# Substitutions in a nanobody modelled against a Varroa protein

The target was the phosphatidylethanolamine-binding protein of the mite Varroa destructor: MSSIKYHATFLRSVKVLDKCCSWLKQVTGITAVEYPNGFQCALGNILTPTQVRDQPKVSWTAEPGALYTLVMADLDAPCREEPTLKEVKHWVVGNIENGQLDRGETLVGYRGSRPPKNSGLHRYVFLLYKQAGRITFGETPIPSNSREGRFKWKVRDFARKHCLGEPVAGNFYQAEWEPYVDEWKATEGL

The starting binder was a 117-residue nanobody: QVQLQESGGGLVQPGGSLRLSCAASGSISSEDNMGWYRQAPGKQREPVAISLPGGETFYAEPVKGRFTISRDNAQNKVYLQMNSLKPEDTAVYYCWLLDLERDKQSWGQGTQVTVSS

The predicted pose of the binder on its target:
Amino acid sequence: MSSIKYHATFLRSVKVLDKCCSWLKQVTGITAVEYPNGFQCALGNILTPTQVRDQPKVSWTAEPGALYTLVMADLDAPCREEPTLKEVKHWVVGNIENGQLDRGETLVGYRGSRPPKNSGLHRYVFLLYKQAGRITFGETPIPSNSREGRFKWKVRDFARKHCLGEPVAGNFYQAEWEPYVDEWKATEGL
Amino acid sequence: QVQLQESGGGLVQPGGSLRLSCAASGSISSEDNMGWYRQAPGKQREPVAISLPGGETFYAEPVKGRFTISRDNAQNKVYLQMNSLKPEDTAVYYCWLLDLERDKQSWGQGTQVTVSS
């Protein structure tokens, strides 16, 4: 009971819910998000960019035959106090059958947390949507090694465009810059 | 503003046990996230155990099965029971609290745990 209340409070505070679906009031679950090194999301715990560098496993209780869309976004770019670049899409996968994330349609390749130095903690949110049926998204794919097209996104507009309704589950972690972020950028040439 | 103070650290032999305690001075809610982090010399601070308000708990892989987090909301405390301690558990352990509604966090000052023969 308490975790459902807190999860819904968090989702409302991030303002990603579609107003026309406000009667869908409660998120009924927490998506399990586990990184390859065993670190997990726990509703706002702090992880480092190094710990979340590689794509995590995400799981949930899927309804048989249902299709899902998973979204990951940074709410606090370039910083929480003045988030002029929010929202930043970090991962988007649609048409996920039977909870099998690896067989979904990747619209935006996974890109781990790379917050700017001295920008404080950023909230990296995972949102799960249940689709009404298969979707032809029509979105231009963004590969994992590209930051082009990721900034000034509105998850709410994306959800409305594709009739996704309100999220049915979610989770989040917080992360801030560490020296490895600069080393990582140099390695990728970005 | 919540202030957190850890206690229970110390020197212990490999295979031994310790129980860390974190006392909060100020108002905490049964609805806050609480947990423990650690920082070994020369390493980044890392999560150890997190307790969510609904009773769900999360553990870092190296400590699963050995460490147990628990809460006493009536006494404004959170505990970390550490069993089967190993030298690699040597670190400063920090109590952590996140107020989800206000999006504010608090840290304790840390308590040293040293595991050595």

The site lay mostly on the target's loop from Gly38 to Leu47, with helical Tyr6, loop residue Arg80 and the strand residues Arg123, Phe172 and Gln174 around it. The nanobody met it with all three complementarity-determining regions (CDRs) and part of its framework, where Tyr37 hydrogen-bonded to the backbone of target Ile46.

Nothing was measured: every structure and outcome here is a computed prediction. Numbering is sequential along each chain, rather than by an antibody scheme. Residues belong to the binder unless marked as the target's, and each step began from the running best.

## Step 1: Positions 50, 56 and 98

Together, p.Ile50Leu, p.Glu56Ala and p.Leu98Ile were predicted to impair binding severely. In CDR2, Ile50 had rested on target Ala42 and Asn45, while Glu56 only grazed target Ile30; in CDR3, Leu98 had covered target Gly44. No reliable placement was found for the variant. Exchanging leucine and isoleucine moves a branch point, which might have spoiled a close fit, but no substitution was isolated.

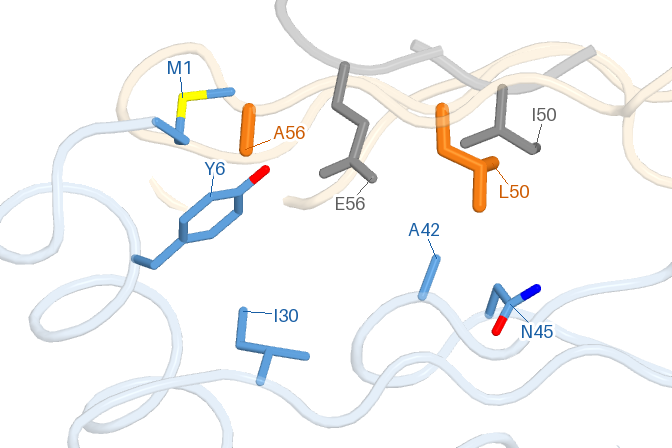
p.Ile50Leu and p.Glu56Ala near target Ile30, Ala42 and Asn45, with old side chains gray, new ones orange and target residues blue. The close-ups each come from a single predicted structure, whose polar contacts are dashed; the text goes by what most predictions agree on, which may be fewer bonds.

## Step 2: Positions 31, 59 and 96

Carrying p.Glu31Tyr, p.Tyr59His and p.Trp96Asp, the binder was expected to bind far worse than the running best. Glu31 in CDR1 and Tyr59 in CDR2 had hardly met the target, whereas Trp96 in CDR3 had lain against target Gly44 and Asn45. The variant had no dependable pose. Trading that broad ring for a small charged group was the likeliest cause, though unproven.

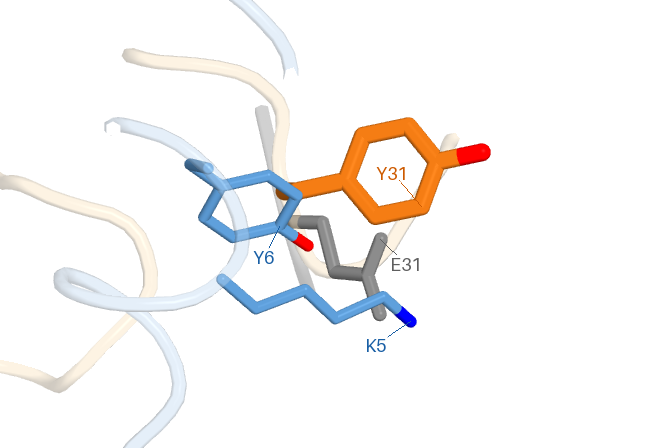
p.Glu31Tyr, overlaid on the earlier pose, beside target Lys5 and Tyr6.

## Step 3: Positions 31, 52 and 58

Once p.Glu31Asn, p.Leu52Phe and p.Phe58His were made, the modelled interaction was badly undermined. In CDR2, Leu52 had touched target Ala42 and Leu43, and Phe58 target Gln40 and Ala42. The new complex was too uncertain to read. Extra bulk at 52 or a smaller, more polar ring at 58 could have been responsible.

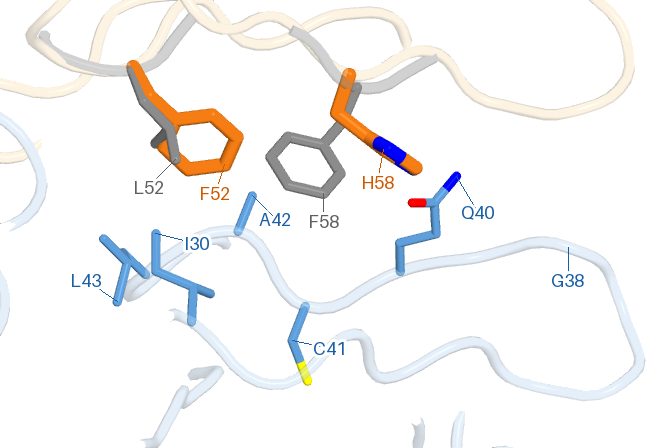
p.Phe58His and p.Leu52Phe, overlaid on the earlier pose, near target Gln40, Ala42 and Leu43.

## Step 4: Position 53

On its own, p.Pro53Ile greatly impaired predicted binding. Pro53 in CDR2 had only brushed target Ser2, so its contacts did not explain why the variant lacked a credible pose. Proline restricts the backbone, and it may have held CDR2 in shape.

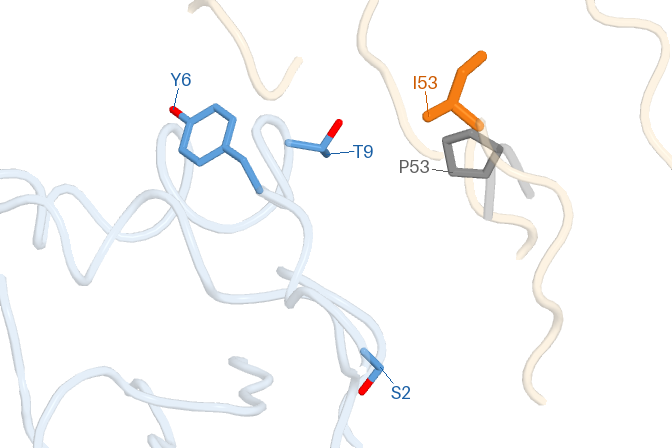
p.Pro53Ile near target Ser2, Tyr6 and Thr9.

## Step 5: Position 58

With p.Phe58Glu, the binder was predicted to bind much worse than the running best. The ring that had covered target Gln40 and Ala42 was gone, and the binder could no longer be placed with confidence. A carboxylate is costly to strip of water and probably suited this uncharged patch poorly.

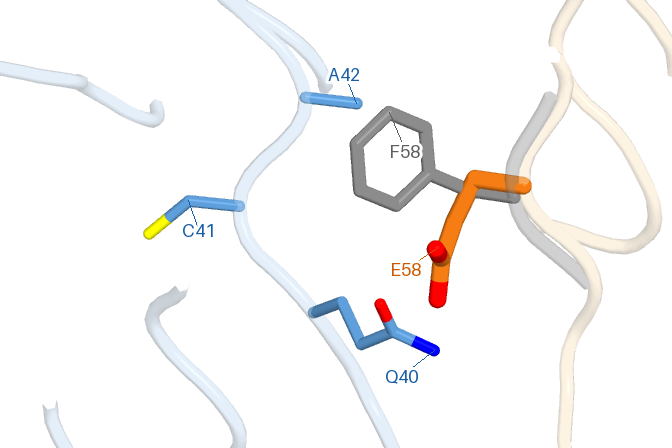
p.Phe58Glu, overlaid on the earlier pose, beside target Gln40, Cys41 and Ala42.

## Step 6: Position 33

After p.Asn33Phe, the computed interaction was much weaker. Asn33 in CDR1 had hydrogen-bonded to the backbone of target Leu43. A phenylalanine side chain cannot make that bond and needs more room, either of which could explain why no clear pose emerged.

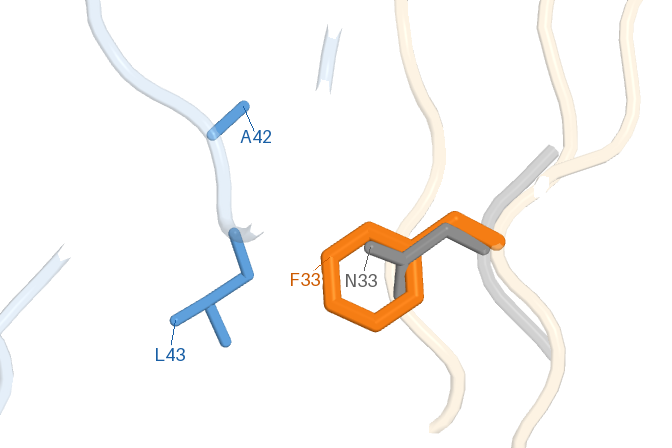
p.Asn33Phe, overlaid on the earlier pose, beside target Ala42 and Leu43.

## Step 7: Positions 31, 32 and 58

The combination of p.Glu31Val, p.Asp32Tyr and p.Phe58Thr was predicted to impair binding. The two CDR1 residues had made little or no steady contact, and the variant's placement was unreliable. Threonine offers much less surface than phenylalanine to target Gln40 and Ala42, although a change in CDR1 shape could also have mattered.

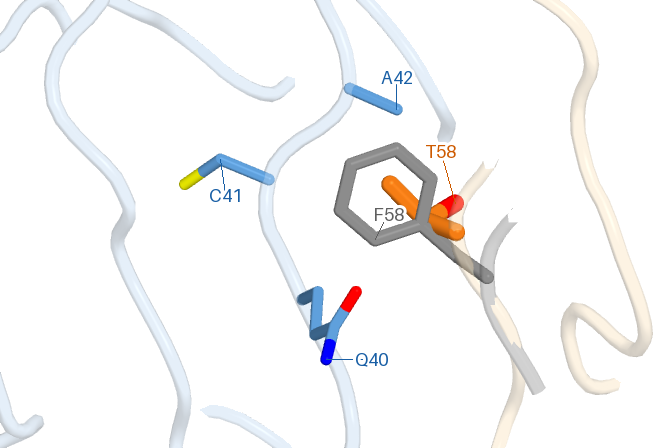
p.Phe58Thr beside target Gln40, Cys41 and Ala42.

## Step 8: Positions 58, 98 and 103

Carrying p.Phe58Trp, p.Leu98Gln and p.Asp103Pro, the binder fell far below the running best in predicted binding. Asp103 in CDR3 had formed a salt bridge with target Arg80, which proline cannot do. The variant also put a polar group where Leu98 had met target Gly44 and enlarged the ring at 58. Without a trustworthy pose, these effects could not be separated.

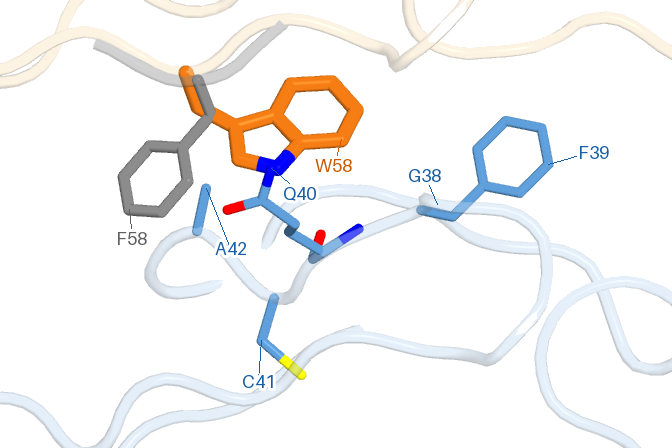
p.Phe58Trp, overlaid on the earlier pose, beside target Gly38 to Ala42.

## Step 9: Positions 56, 58 and 100

Once p.Glu56Val, p.Phe58Leu and p.Leu100Tyr were made, the predicted interaction was sharply weakened. Leu100 in CDR3 had nestled against target Tyr6 and Phe172. The variant found no convincing position, perhaps because tyrosine fitted differently there, or because leucine could not replace the flat ring at 58.

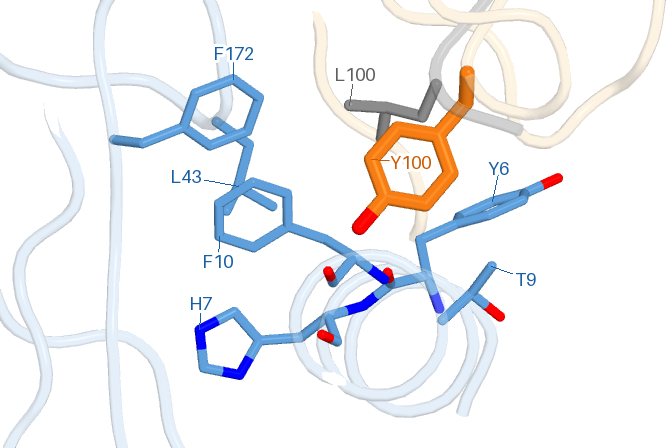
p.Leu100Tyr, overlaid on the earlier pose, near target Tyr6, Leu43 and Phe172.

## Step 10: Positions 53, 100 and 103

Together, p.Pro53Gly, p.Leu100Asp and p.Asp103Glu were expected to impair binding greatly. Again the pose was unresolved. Glycine could have loosened CDR2, aspartate brought charge to a position that had faced aromatic rings, and glutamate lengthened the side chain that had paired with target Arg80. None was individually implicated, and the starting design remained the running best.

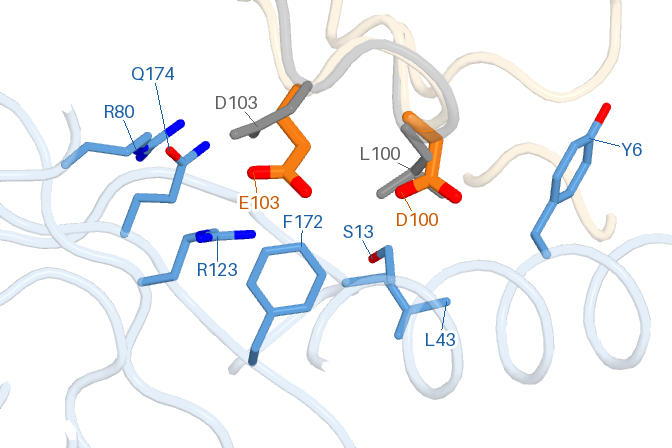
p.Asp103Glu and p.Leu100Asp, overlaid on the earlier pose, near target Tyr6, Arg80, Arg123 and Phe172.

## Step 11: Positions 58, 98 and 105

Carrying p.Phe58Tyr, p.Leu98Tyr and p.Gln105Asn, the binder was predicted to bind better than the running best. Tyr58 kept the ring contacts with target Gln40 and Ala42. Tyr98 still covered target Gly44 but also reached target Phe172 and Gln174. In CDR3, Gln105 had skimmed target Ile46 and Leu121, whereas Asn105 hydrogen-bonded to target Gln174. Asp103 also gained a salt bridge with target Arg123.

Wider contact with the target's strands plausibly explained the gain, though no single substitution could claim it. All three were carried forward.

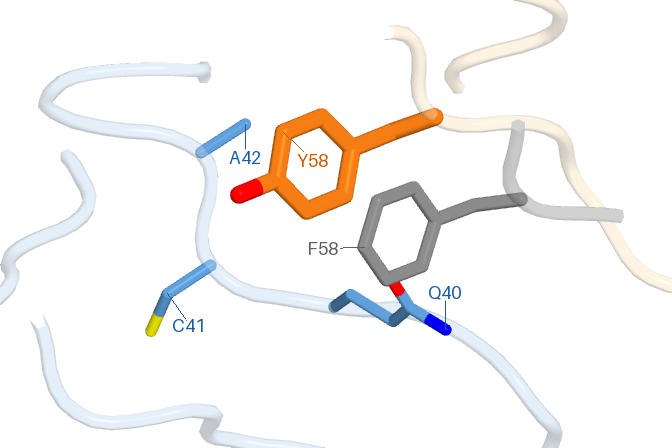
p.Phe58Tyr beside target Gln40, Cys41 and Ala42.

## Step 12: Positions 50, 98 and 100

With p.Ile50Pro, p.Tyr98Arg and p.Leu100Tyr in place, the modelled interaction was undermined. Pro50 kept target Ala42 but lost target Asn45. Arg98 gave up the tyrosine's packing and brought a positive charge near target Arg80, probably a source of repulsion.

Leu100 had by now been resting on target Val16 and Phe172; Tyr100 instead met target Ser13 and Leu43, hydrogen-bonding to the latter's backbone. Asn33 shifted its own bond from target Leu43 to Ala42. The new bonds evidently did not offset the losses.

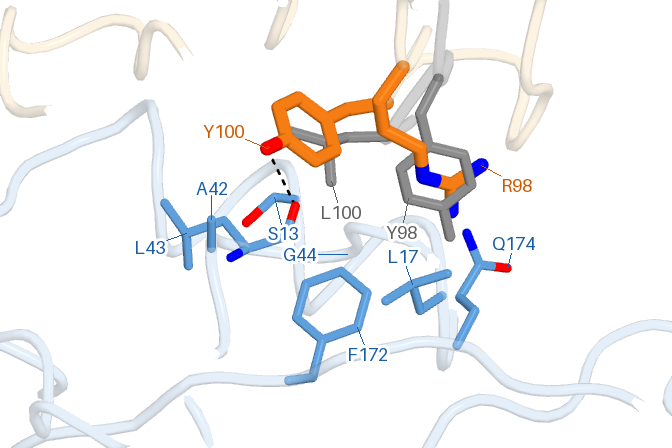
p.Leu100Tyr and p.Tyr98Arg near target Ser13, Leu43, Gly44, Phe172 and Gln174.

## Step 13: Position 58

The single substitution p.Tyr58Asp severely impaired predicted binding. Removing the ring from target Gln40 and Ala42 left no reliable pose. As in step 5, an acid alone was enough to do this, suggesting that the patch favored an uncharged, flat partner.

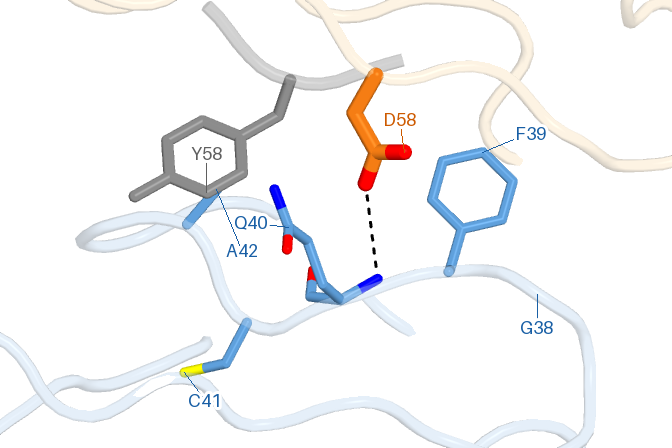
p.Tyr58Asp beside target Gly38 to Ala42.

## Step 14: Positions 53, 96 and 100

Carrying p.Pro53Glu, p.Trp96Lys and p.Leu100Tyr, the binder was expected to bind far worse than the running best. Its placement became uncertain. Pro53 had barely reached target Arg12, but Trp96 had spanned target Gly44, Asn45 and Ile46, which a slender, charged lysine would probably cover poorly. The other two substitutions could also have contributed.

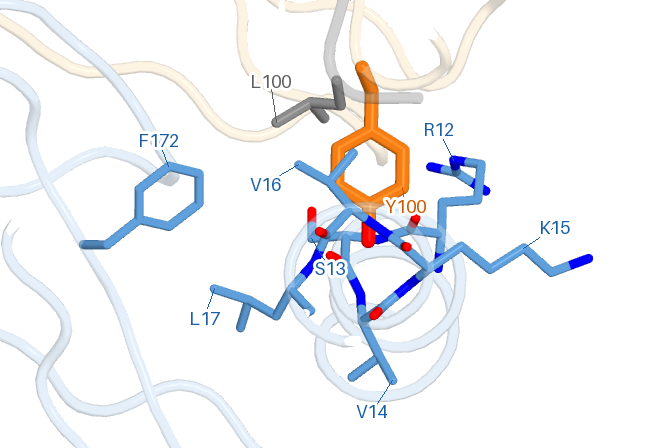
p.Leu100Tyr, overlaid on the earlier pose, near target Ser13, Val16 and Phe172.

## Step 15: Position 56

Once p.Glu56Leu was made, the predicted interaction was strengthened. In the running best, Glu56 had lain against target Tyr6; Leu56 only grazed target Ser3 and Ile30, while Leu100 gained contact with target Thr9. These contacts did not readily explain the gain, although removing a charge from beside an aromatic ring may have helped. The substitution was kept.

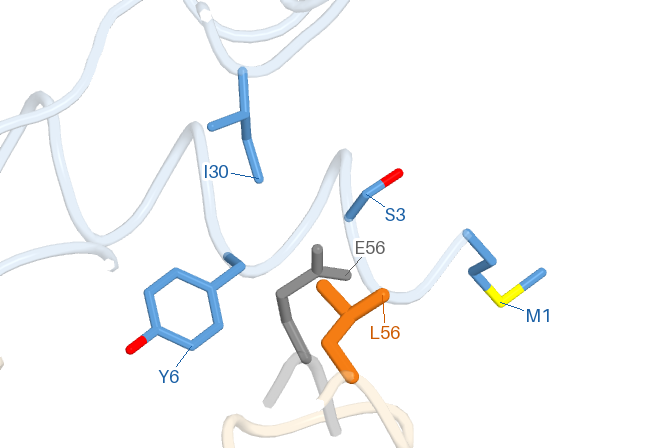
p.Glu56Leu near target Ser3, Tyr6 and Ile30.

## Step 16: Positions 33, 52 and 101

Together, p.Asn33Ser, p.Leu52Ala and p.Glu101Arg were predicted to improve binding. Ser33 retained the hydrogen bond to the backbone of target Leu43. Leu52 had by then only light contact with target Ala42 and Leu43, whereas Ala52 sat against that leucine. Ile50 and Leu56 gained packing on target Ala42, and Pro53 on target Leu43.

There were losses too. In CDR3, Arg101 had no steady partner, whereas Glu101 had formed a salt bridge with target Arg12. Framework Gln44 and Glu46 lost contact with target Thr48 and Phe39, respectively. Smaller side chains may have let CDR2 settle closer, but the three substitutions were tested, and carried forward, only as a set.

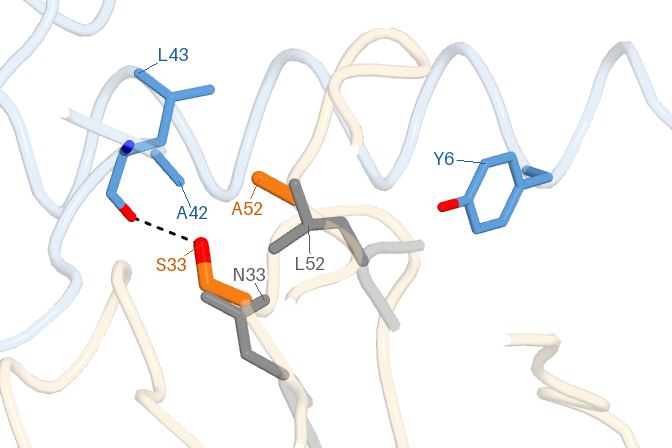
p.Asn33Ser and p.Leu52Ala near target Tyr6, Ala42 and Leu43.

## Step 17: Positions 54, 102 and 104

Carrying p.Gly54Leu, p.Arg102Lys and p.Lys104Glu, the binder was predicted to bind about as well as the running best. Gly54 in CDR2 had lacked a steady contact, and Leu54 reached target Tyr6, His7 and Ile30. CDR3 positions 102 and 104 had no lasting partner before or after. The added packing brought no clear net benefit, and the set was not kept.

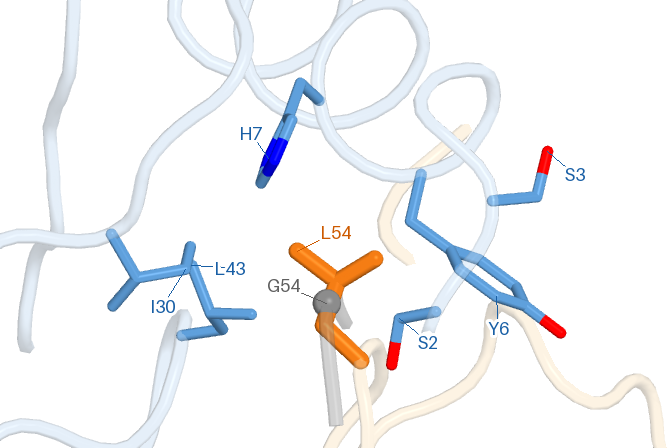
p.Gly54Leu near target Tyr6, His7 and Ile30.

## Step 18: Positions 50, 56 and 101

After p.Ile50Gln, p.Leu56Thr and p.Arg101Trp, the computed interaction was severely undermined. The pose shifted. Gln50 hydrogen-bonded to target Asn45 but left target Ala42, Thr56 lost the leucine's contacts with target Ala42 and Leu43, and Ala52 also parted from target Leu43. Trp101 newly touched target Asp18, and Tyr58 reached target Ala42. The loss of nonpolar packing in CDR2 probably outweighed these additions.

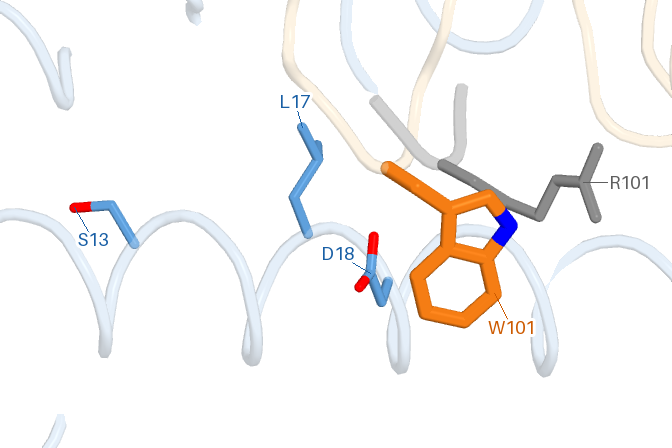
p.Arg101Trp near target Ser13, Leu17 and Asp18.

## The resulting design

The best design overall came from step 16: QVQLQESGGGLVQPGGSLRLSCAASGSISSEDSMGWYRQAPGKQREPVAISAPGGLTYYAEPVKGRFTISRDNAQNKVYLQMNSLKPEDTAVYYCWLYDLRRDKNSWGQGTQVTVSS

It carried p.Asn33Ser, p.Leu52Ala, p.Glu56Leu, p.Phe58Tyr, p.Leu98Tyr, p.Glu101Arg and p.Gln105Asn. It was predicted to bind far better than the starting nanobody, although its interface was modelled with only moderate confidence.

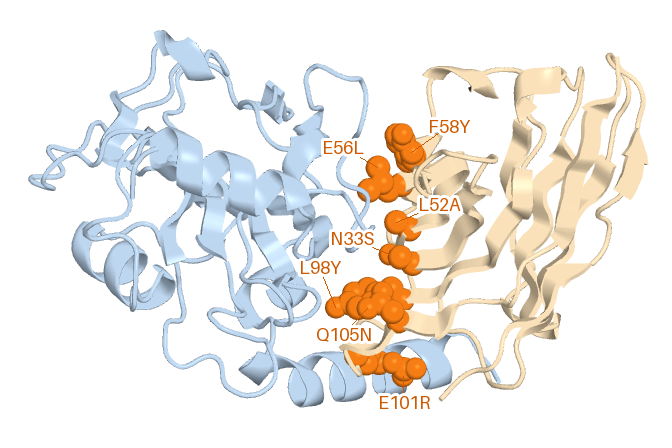
The whole final complex, with the target pale blue, the binder pale orange and side chains that differ from the start as orange spheres.

## What the predictions favored for this target

The predictions favored close, largely nonpolar coverage of the target's loop. Ile50, Ala52, Pro53 and Leu56 gathered around target Ala42 and Leu43, while Tyr58 lay on target Phe39 and Gln40. Trp96 covered target Gly44 and Asn45, and Pro47 and Trp107 met target Phe39 and Ile46, respectively. A small polar residue at 33, together with Tyr37, supplied hydrogen bonds to the loop's backbone.

Beside the loop, the favored design placed Tyr98 and Leu100 against target Phe172, Asn105 in a hydrogen bond with target Gln174, and Ser30 in one with target Tyr6. Acidic Asp103 paired with target Arg80 and Arg123. Framework Glu61 remained near target Glu34, a possible repulsion that was never tested.

The clearest things to avoid, each tested alone, were an acid at 58, phenylalanine at 33 and isoleucine in place of Pro53. Combined substitutions argued more tentatively against charge at 96, arginine at 98, tyrosine or aspartate at 100, and polar replacements for Ile50 and Leu56.